Client: A glycine just past the end of an acid-rich helix leaves bare backbone in the middle of this site. It belongs to arsenate reductase ArsC from a Chloroflexota bacterium, and I have an antibody Fv to start from.

Target: MTAVATAPARILVLCTGNSCRSIMAEALFRELGDGRVVVQSAGSAPAGRINPRTEQVLDEAGIDHGWARSKSMSEFLDRQFDHVITVCDNAAEACPVFPGPAIRTHWSIPDPALATGAEEEQLVVYRSAMADLRGRIADFLARLDG

Starting design: VH: EVQLQESGPSLVKPSQTLSLTCSVTGDLITELGWSWIRKFPGNKLEYMGYINVFGKIKYHPSLKSRISITRDTSKNQYYLQLNSVTTEDTATYYCARFSNFYWGQGTSVTVSS VL: DIVLTQSPATLSVTPGDSVSLSCRASQSVGYQLHWYQQKSHESPRLLIKYDDTLQSGIPSRFSGSGSGTDFTLSINSVETEDFGMYFCQQSKDKLLTFGGGTKLEIK

Folding the sequences together gives this model.
């Protein structure tokens, strides 16, 4: 009995603005996925621009994000996904709901765009969000294999 | 505070391999991306390539056949090798954090017989 | 790769003048355009990141503007320490590229 090659898992990652957390997640999935996933991200109320602090923390890690665009989840309503992951903080915001039969996962992550203070103090919050997502994505990808 | 210091030979003969070391203090090299850049006589800057937080590498296409960037996490150092050098590789070489917000002091390398 | 064209190549000014340096990209880089100053025998110094974010320790007479393909570095009331080379750099494509530079020199 030989293994049959499988198509990559189709993943949609959602937050409100699609400028911080879901962009970080899409970037991390693209870097760590190794052909196992095809990922998109979107927002319920897209900001229209990637947050510069998000771009900076991805840049300093050397993670490609040239493909990144702030997108409405309405662009994806007629597509099929295997997984829908929300990366918002239910205690502090209304998390998007996406219709359809996908397996749903929720990662409660505070919105780094709410950070205050000097730029470097704010960047610490963005780095923390990315580190949290990195751990969750690594775990997610490991379970996908097993 | 992050500090980057280049070290290596100042003179290399044509057809040989240029080998440079960047020593990093103030950050762990596994937590960031790191790059090599050179400045030619006449002030032209060329981005050579980088190694990212996951150890993945990307090189400038014009150098792809001759360049290697590696790291040693136990020494907190990363390295440049440039094979088959010619006099056109004479430049000041800089290590820098990706995407070039912090730069080392630079090291001048002459390729000559 | 993304080509950055800086103009003018040389700009001769008297201290106190206000100047604008241009950087044009061969394709859109969004806001991922950064400005550096390099004085003789020094490493490049970051002035502005992500189009318009002024770096700590850089005088407020420096500012950046633009988006997409057209970017400007402005210096209000040039001071004698401002003379030197200015480079733009994009990070939209992971094949990072630099502009050819503008030399700001005393008239």
């Amino acid at each position: 009995m030989t293994a049959v090659a499988t198509a990559p898992a189709r993943i949609l990652v959602l937050c409100t603005g699609n400028s911080c957390r879901s962009i970080m997640a899409e970037a991390l999935f693209r870097e760590l996925g190794d052909g196992r996933v095809v990922v998109q991200s979107a927002g319920s109320a897209p900001a229209g621009r990637i947050n510069p602090r998000t771009e900076q923390v991805l840049d300093e890690a050397g993670i490609d994000h040239g493909w990144a665009r702030s997108k409405s989840m309405s662009e994806f309503l007629d597509r099929q996904f295997d997984h829908v992951i929300t990366v918002c903080d239910n205690a502090a915001e209304a998390c998007p709901v996406f219709p359809g039969p996908a397996i749903r996962t929720h990662w409660s992550i505070p919105d780094p765009a709410l950070a205050t203070g000097a730029e470097e103090e704010q960047l610490v919050v963005y780095r923390s969000a990315m580190a949290d997502l990195r751990g969750r994505i690594a775990d997610f990808l490991a379970r996908l294999d097993g | 505070e992050v500090q980057l210091q280049e070290s290596g030979p100042s003179l290399v003969k044509p057809s040989q391999t240029l080998s440079l070391t960047c020593s990093v203090t103030g950050d762990l090299i596994t937590e960031l991306g790191w790059s090599w850049i050179r400045k030619f006589p006449g002030n032209k800057l060329e981005y050579m390539g980088y190694i990212n937080v996951f150890g993945k590498i990307k090189y400038h296409p014009s150098l792809k056949s001759r360049i290697s960037i590696t790291r040693d996490t136990s020494k907190n150092q990363y390295y440049l090798q440039l094979n088959s050098v010619t006099t056109e590789d004479t430049a000041t070489y800089y290590c820098a954090r990706f995407s070039n917000f912090y730069w080392g002091q630079g090291t001048s390398v002459t390729v000559s017989s | 790769d993304i080509v950055l064209t800086q103009s003018p190549a040389t700009l001769s000014v008297t201290p106190g003048d206000s100047v604008s340096l241009s950087c044009r990209a061969s394709q859109s880089v969004g806001y991922q355009l950064h400005w550096y100053q390099q004085k003789s025998h020094e490493s490049p110094r970051l002035l502005i990141k992500y189009d318009d974010t002024l770096q700590s320790g850089i005088p407020s007479r420096f500012s950046g503007s633009g988006s997409g393909t057209d970017f400007t570095l402005s210096i209000n009331s040039v001071e004698t320490e401002d003379f030197g080379m200015y480079f733009c750099q994009q990070s939209k494509d992971k094949l990072l590229t630099f502009g050819g530079g503008t030399k700001l020199e005393i008239k």

Consultant: That is Gly62. Unprefixed residues are the target's, while H: and L: mark the antibody's heavy and light chains, each numbered sequentially. Every structure and binding effect here is computed, and none is measured.

Client: In which direction does affinity shift with arginine in place of H:Leu32 and aspartate in place of L:Lys94?

Consultant: Neither; predicted affinity is about unchanged, so the starting design stays. The arginine forms a salt bridge with Glu60, as does H:Arg97, but lies near the positive Arg127. The aspartate loses lysine's contact with Ile63 and sits beside the negative Asp64. Attractions and repulsions may cancel, though this step cannot separate the mutations.

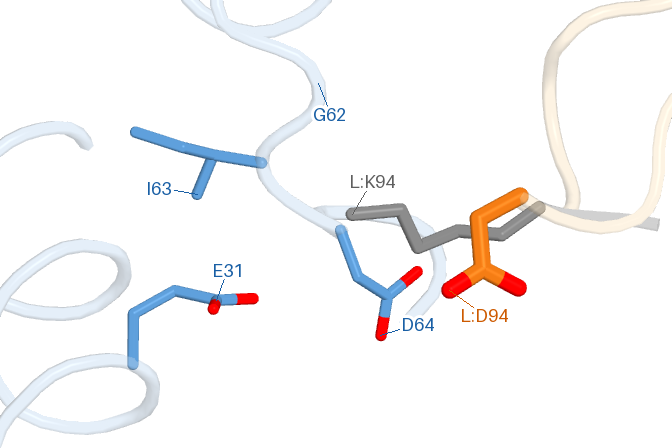
Aspartate in place of L:Lys94 near Ile63 and Asp64, with the old side chain gray, the new one orange and target residues blue. Here and below, any dashes link polar atoms that lie close in one sampled model; the description keeps to bonds found in a majority of the models.

Client: Is proline in place of H:Ser99 better, worse or the same for binding?

Consultant: Better, by prediction, and it becomes the best design so far. Proline touches Asp59 just as serine does, and light-chain contacts with Arg49, Glu55 and Gly66 drop away, so contacts don't explain the gain. Its ring may hold the CDR-H3 loop in a suitable shape.

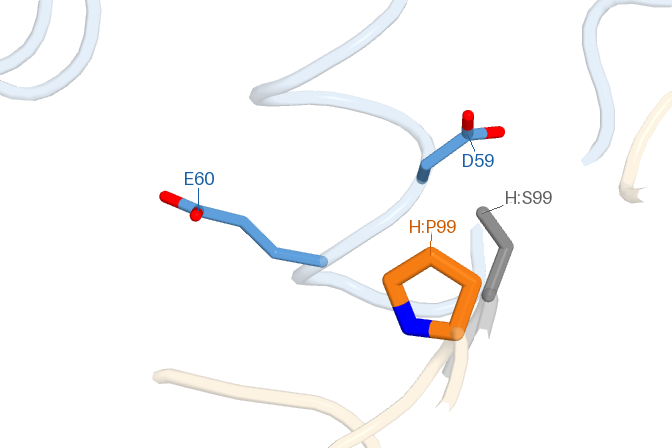
Proline in place of H:Ser99, with Asp59 and Glu60.

Client: Tighter or looser binding with phenylalanine in place of L:Tyr50, in CDR-L2?

Consultant: Looser, as modelled, so tyrosine stays. The ring still rests on Gln56, but without the hydroxyl there is no hydrogen bond to Asp59. That carboxylate probably needs a polar partner here.

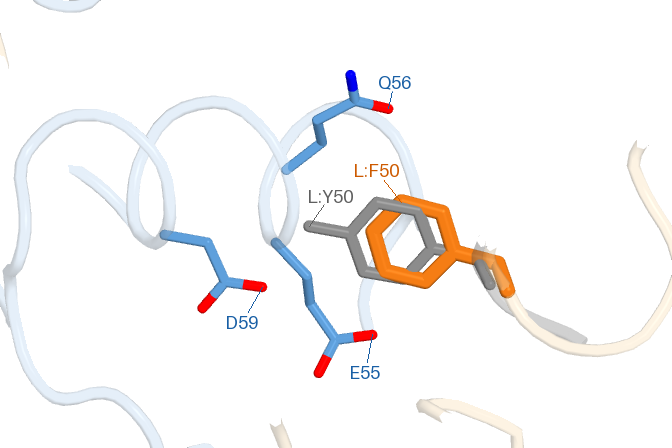
Phenylalanine in place of L:Tyr50, with Gln56 and Asp59.

Client: Does tyrosine in place of H:Val53 make a stronger binder than the best design so far, or a weaker one?

Consultant: A weaker one is predicted, and valine stays. This CDR-H2 position keeps its backbone hydrogen bond to Ala61 and its contacts with Ala61 and Ile63, while the ring also reaches Met130 and Arg134. The added contact doesn't explain a loss; perhaps the bulk is awkward to accommodate.

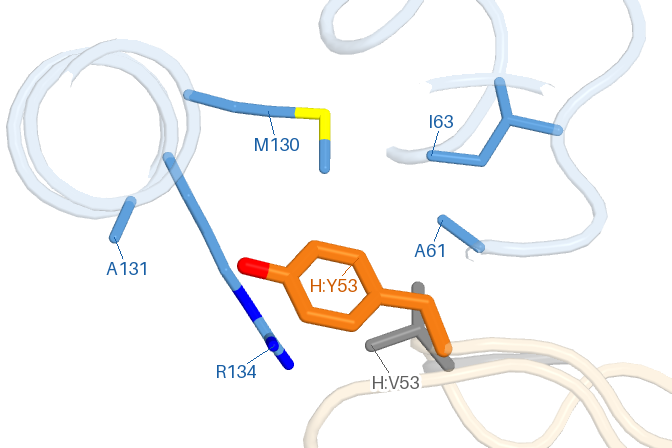
Tyrosine in place of H:Val53, with Ala61, Ile63, Met130 and Arg134.

Client: Which way does affinity move with tryptophan in place of H:Phe54?

Consultant: Sharply downward in the prediction, so the mutation is dropped. Either ring lies against Leu28, Glu31, Leu32, Ile63 and Arg134, a hydrophobic patch with charged edges. With tryptophan, however, neighbouring H:Val53 loses touch with Ile63, which suggests that the larger ring crowds the loop.

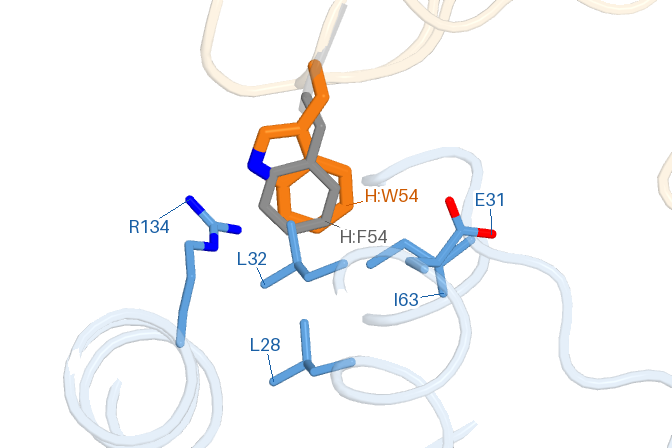
Tryptophan in place of H:Phe54, with Leu28, Glu31, Leu32, Ile63 and Arg134.

Client: How does serine in place of H:Asn52 compare with the best design so far?

Consultant: It is predicted to bind far worse, and asparagine stays. The amide hydrogen-bonds to Glu31 and the backbone of Gly62. Serine still touches Gly62 but makes neither bond, presumably because it is too short. The salt bridge from H:Lys56 to Asp34 also disappears.

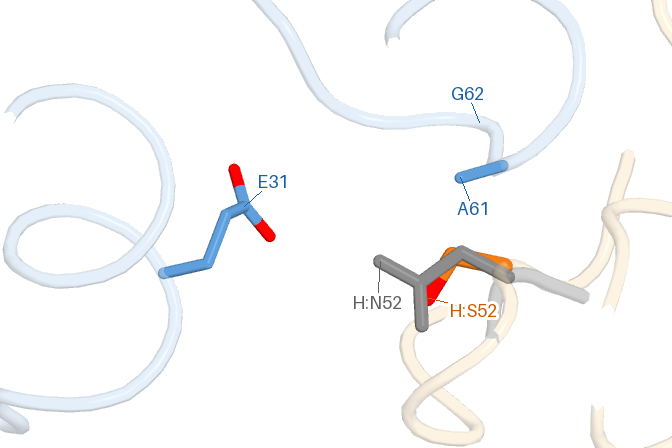
Serine in place of H:Asn52, with Glu31 and Gly62.

Client: Is binding tighter or looser with valine in place of L:Tyr50?

Consultant: Looser, the prediction says, so valine is set aside. It keeps contact with Gln56 but, like phenylalanine, cannot hydrogen-bond to Asp59. L:Tyr31 also loses its contact and hydrogen bond with Glu55.

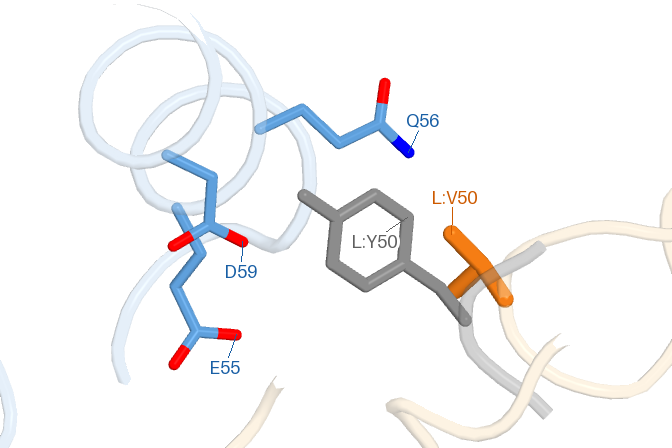
Valine in place of L:Tyr50, with Glu55, Gln56 and Asp59.

Client: Stronger or weaker with histidine in place of L:Tyr31, in CDR-L1?

Consultant: Neither; it is expected to bind about equally, and tyrosine stays. Histidine preserves the hydrogen bond to Glu55 while giving up tyrosine's close fit against Pro52 and Glu55. That fit seems to add little.

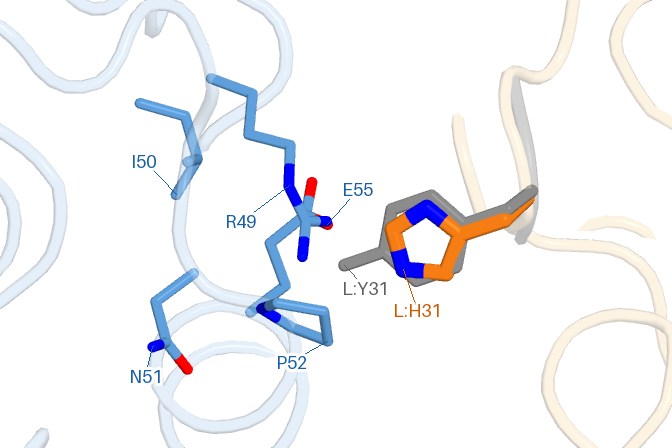
Histidine in place of L:Tyr31, with Pro52 and Glu55.

Client: Does affinity go up or down with methionine in place of L:Tyr50?

Consultant: Down, as computed, so tyrosine again remains. Methionine touches Gln56 without bonding to Asp59. L:Tyr31 fits less closely against Glu55, although H:Tyr50 gains a hydrogen bond to the Gly62 backbone. Aromatic, branched and flexible replacements all lack the Asp59 bond, which points to the hydroxyl.

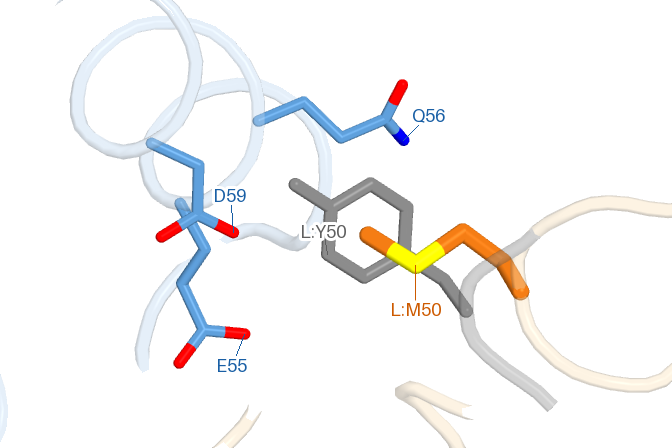
Methionine in place of L:Tyr50, with Glu55, Gln56 and Asp59.

Client: Better, worse or the same with valine in place of H:Phe54 and asparagine in place of H:Pro99?

Consultant: Worse, by prediction, and neither is kept. Valine reaches only Leu32 of the patch that phenylalanine covers. Asparagine adds a hydrogen bond to Asp59 but gives up proline's rigidity, and L:Tyr31 lets go of Glu55. An underfilled patch is a plausible cause, though either mutation could be responsible.

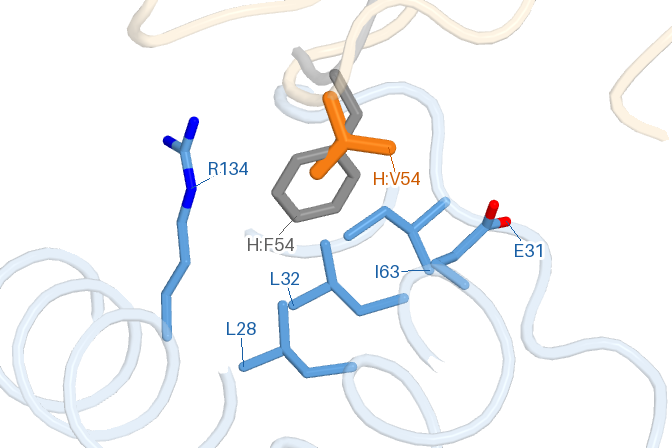
Valine in place of H:Phe54, with Leu28, Leu32, Ile63 and Arg134.

Client: Does phenylalanine in place of H:Leu32 tighten or loosen binding?

Consultant: It tightens predicted binding, giving a new best design so far, which also carries H:Pro99. Leucine in this CDR-H1 position touches only Glu60, whereas the ring extends to Arg127. An aromatic face can lie against arginine without the repulsion a positive side chain would meet. That may outweigh the lost salt bridge between H:Lys56 and Asp34.

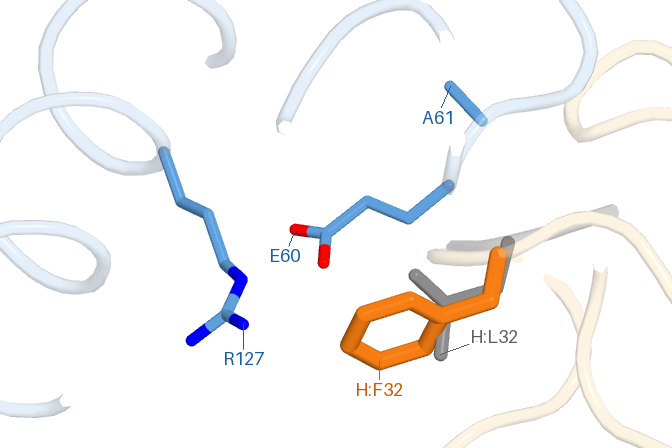
Phenylalanine in place of H:Leu32, with Glu60 and Arg127.

Client: Would histidine in place of H:Phe32, with isoleucine in place of H:Pro99, make a stronger or weaker binder?

Consultant: A weaker one, as modelled, so both are dropped. Histidine keeps Glu60 but loses Arg127, and isoleucine touches Asp59 as proline does. H:Lys56 regains its salt bridge and H:Arg97 no longer lies near Arg127, evidently without compensating. The smaller ring, a more flexible loop or both may account for the loss.

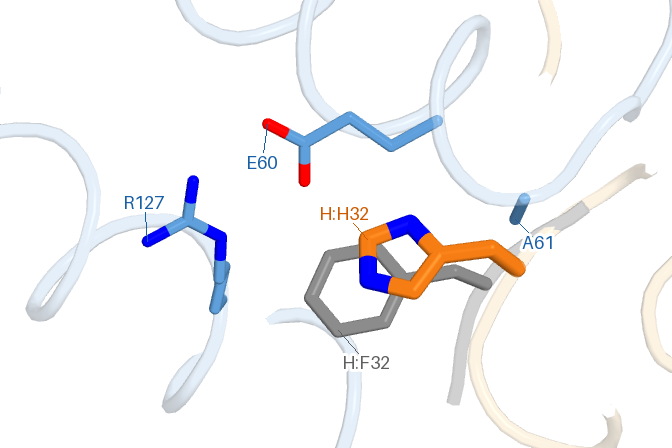
Histidine in place of H:Phe32, with Glu60 and Arg127.

Client: Where does affinity go with leucine in place of H:Phe54 and methionine in place of H:Phe98?

Consultant: Upward; predicted affinity rises, and both join the best design so far. Leucine reaches the same patch residues as phenylalanine. Methionine, in CDR-H3, stays on Gly62 and trades Asp59 for Glu60. Hydrogen bonds appear from the H:Val53 backbone to Arg134 and from L:Ser91 to Asp59, while H:Lys56 loses its bond to the Glu31 backbone and L:Asp93 comes near the like-charged Asp64. More pliable side chains may let the loops settle, but neither mutation can be credited alone.

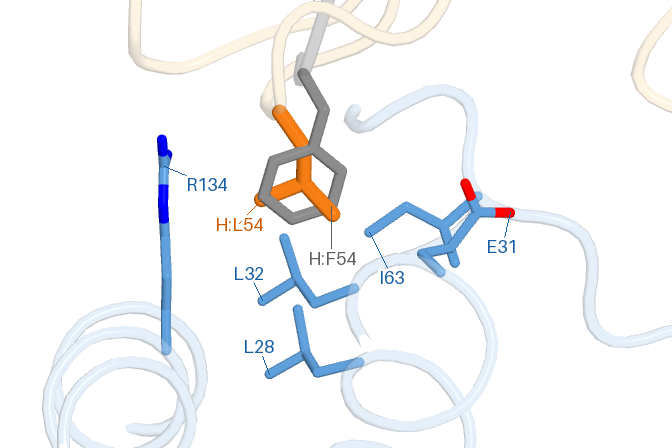
Leucine in place of H:Phe54, with Leu28, Glu31, Leu32, Ile63 and Arg134.

Client: With tryptophan in place of H:Gly33 and tyrosine in place of H:Pro99, is binding better, worse or the same?

Consultant: Far worse in the prediction, and neither is kept. Glycine's backbone-to-backbone bond with Glu60 gives way to a tryptophan bond to that backbone and contact with Gly62. Tyrosine bonds to the Asp59 backbone but loses proline's contact with Glu60. The antibody shifts on the target: H:Phe32 leaves Glu60, and H:Asn52 loses its bonds to Glu31 and Gly62. New contacts, including a salt bridge from H:Arg97 to Glu120, don't compensate. Together the rings probably demand too much room.

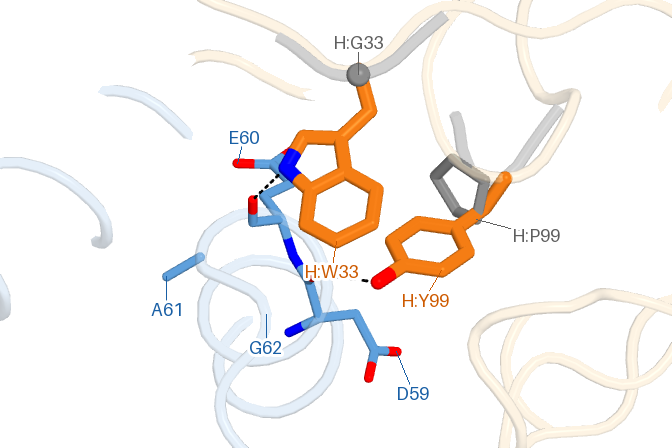
Tryptophan in place of H:Gly33 and tyrosine in place of H:Pro99, with Asp59, Glu60 and Gly62, and the old binder overlaid on the new pose.

Client: Which design comes out best overall?

Consultant: The one carrying H:Phe32, H:Leu54, H:Met98 and H:Pro99, with the light chain unchanged. It is predicted to bind far better than the start, and its modelled interface is confident.

Final design: VH: EVQLQESGPSLVKPSQTLSLTCSVTGDLITEFGWSWIRKFPGNKLEYMGYINVLGKIKYHPSLKSRISITRDTSKNQYYLQLNSVTTEDTATYYCARMPNFYWGQGTSVTVSS VL: DIVLTQSPATLSVTPGDSVSLSCRASQSVGYQLHWYQQKSHESPRLLIKYDDTLQSGIPSRFSGSGSGTDFTLSINSVETEDFGMYFCQQSKDKLLTFGGGTKLEIK

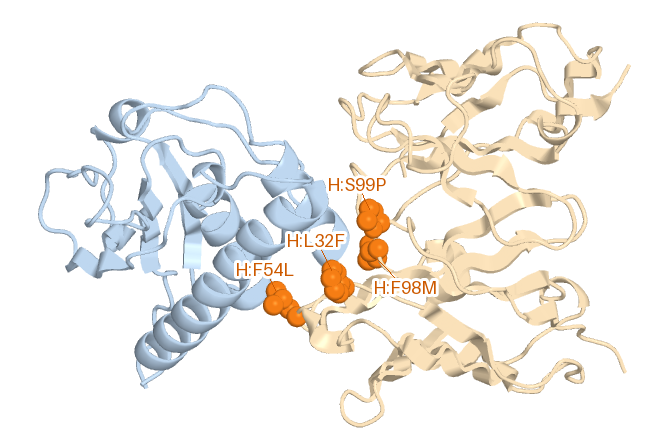
The whole final complex, with the target pale blue, the binder pale orange and side chains that differ from the start as orange spheres.

Client: So what does this target want from a binder?

Consultant: The predictions favor well-placed hydrogen bonds around the end of the helix: an amide at H:52 for Glu31 and Gly62, and the L:Tyr50 hydroxyl for Asp59, which L:Gln32, L:Ser91 and L:Lys94 also engage. Compact H:Gly33 and H:Val53 bond backbone to backbone with Glu60 and Ala61.

They also favor phenylalanine at H:32, spanning Glu60 and Arg127, and proline at H:99. The patch around Leu28, Leu32 and Ile63 suits a medium-sized hydrophobic residue at H:54, with leucine doing best when paired with methionine at H:98. L:31 accepts tyrosine or histidine as a partner for Glu55.

Avoid shortening H:Asn52, replacing L:Tyr50 with a nonpolar residue, or adding bulk at H:53, at H:54, or at H:33 and H:99 together. Extra contacts and salt bridges alone do not reliably improve predicted binding.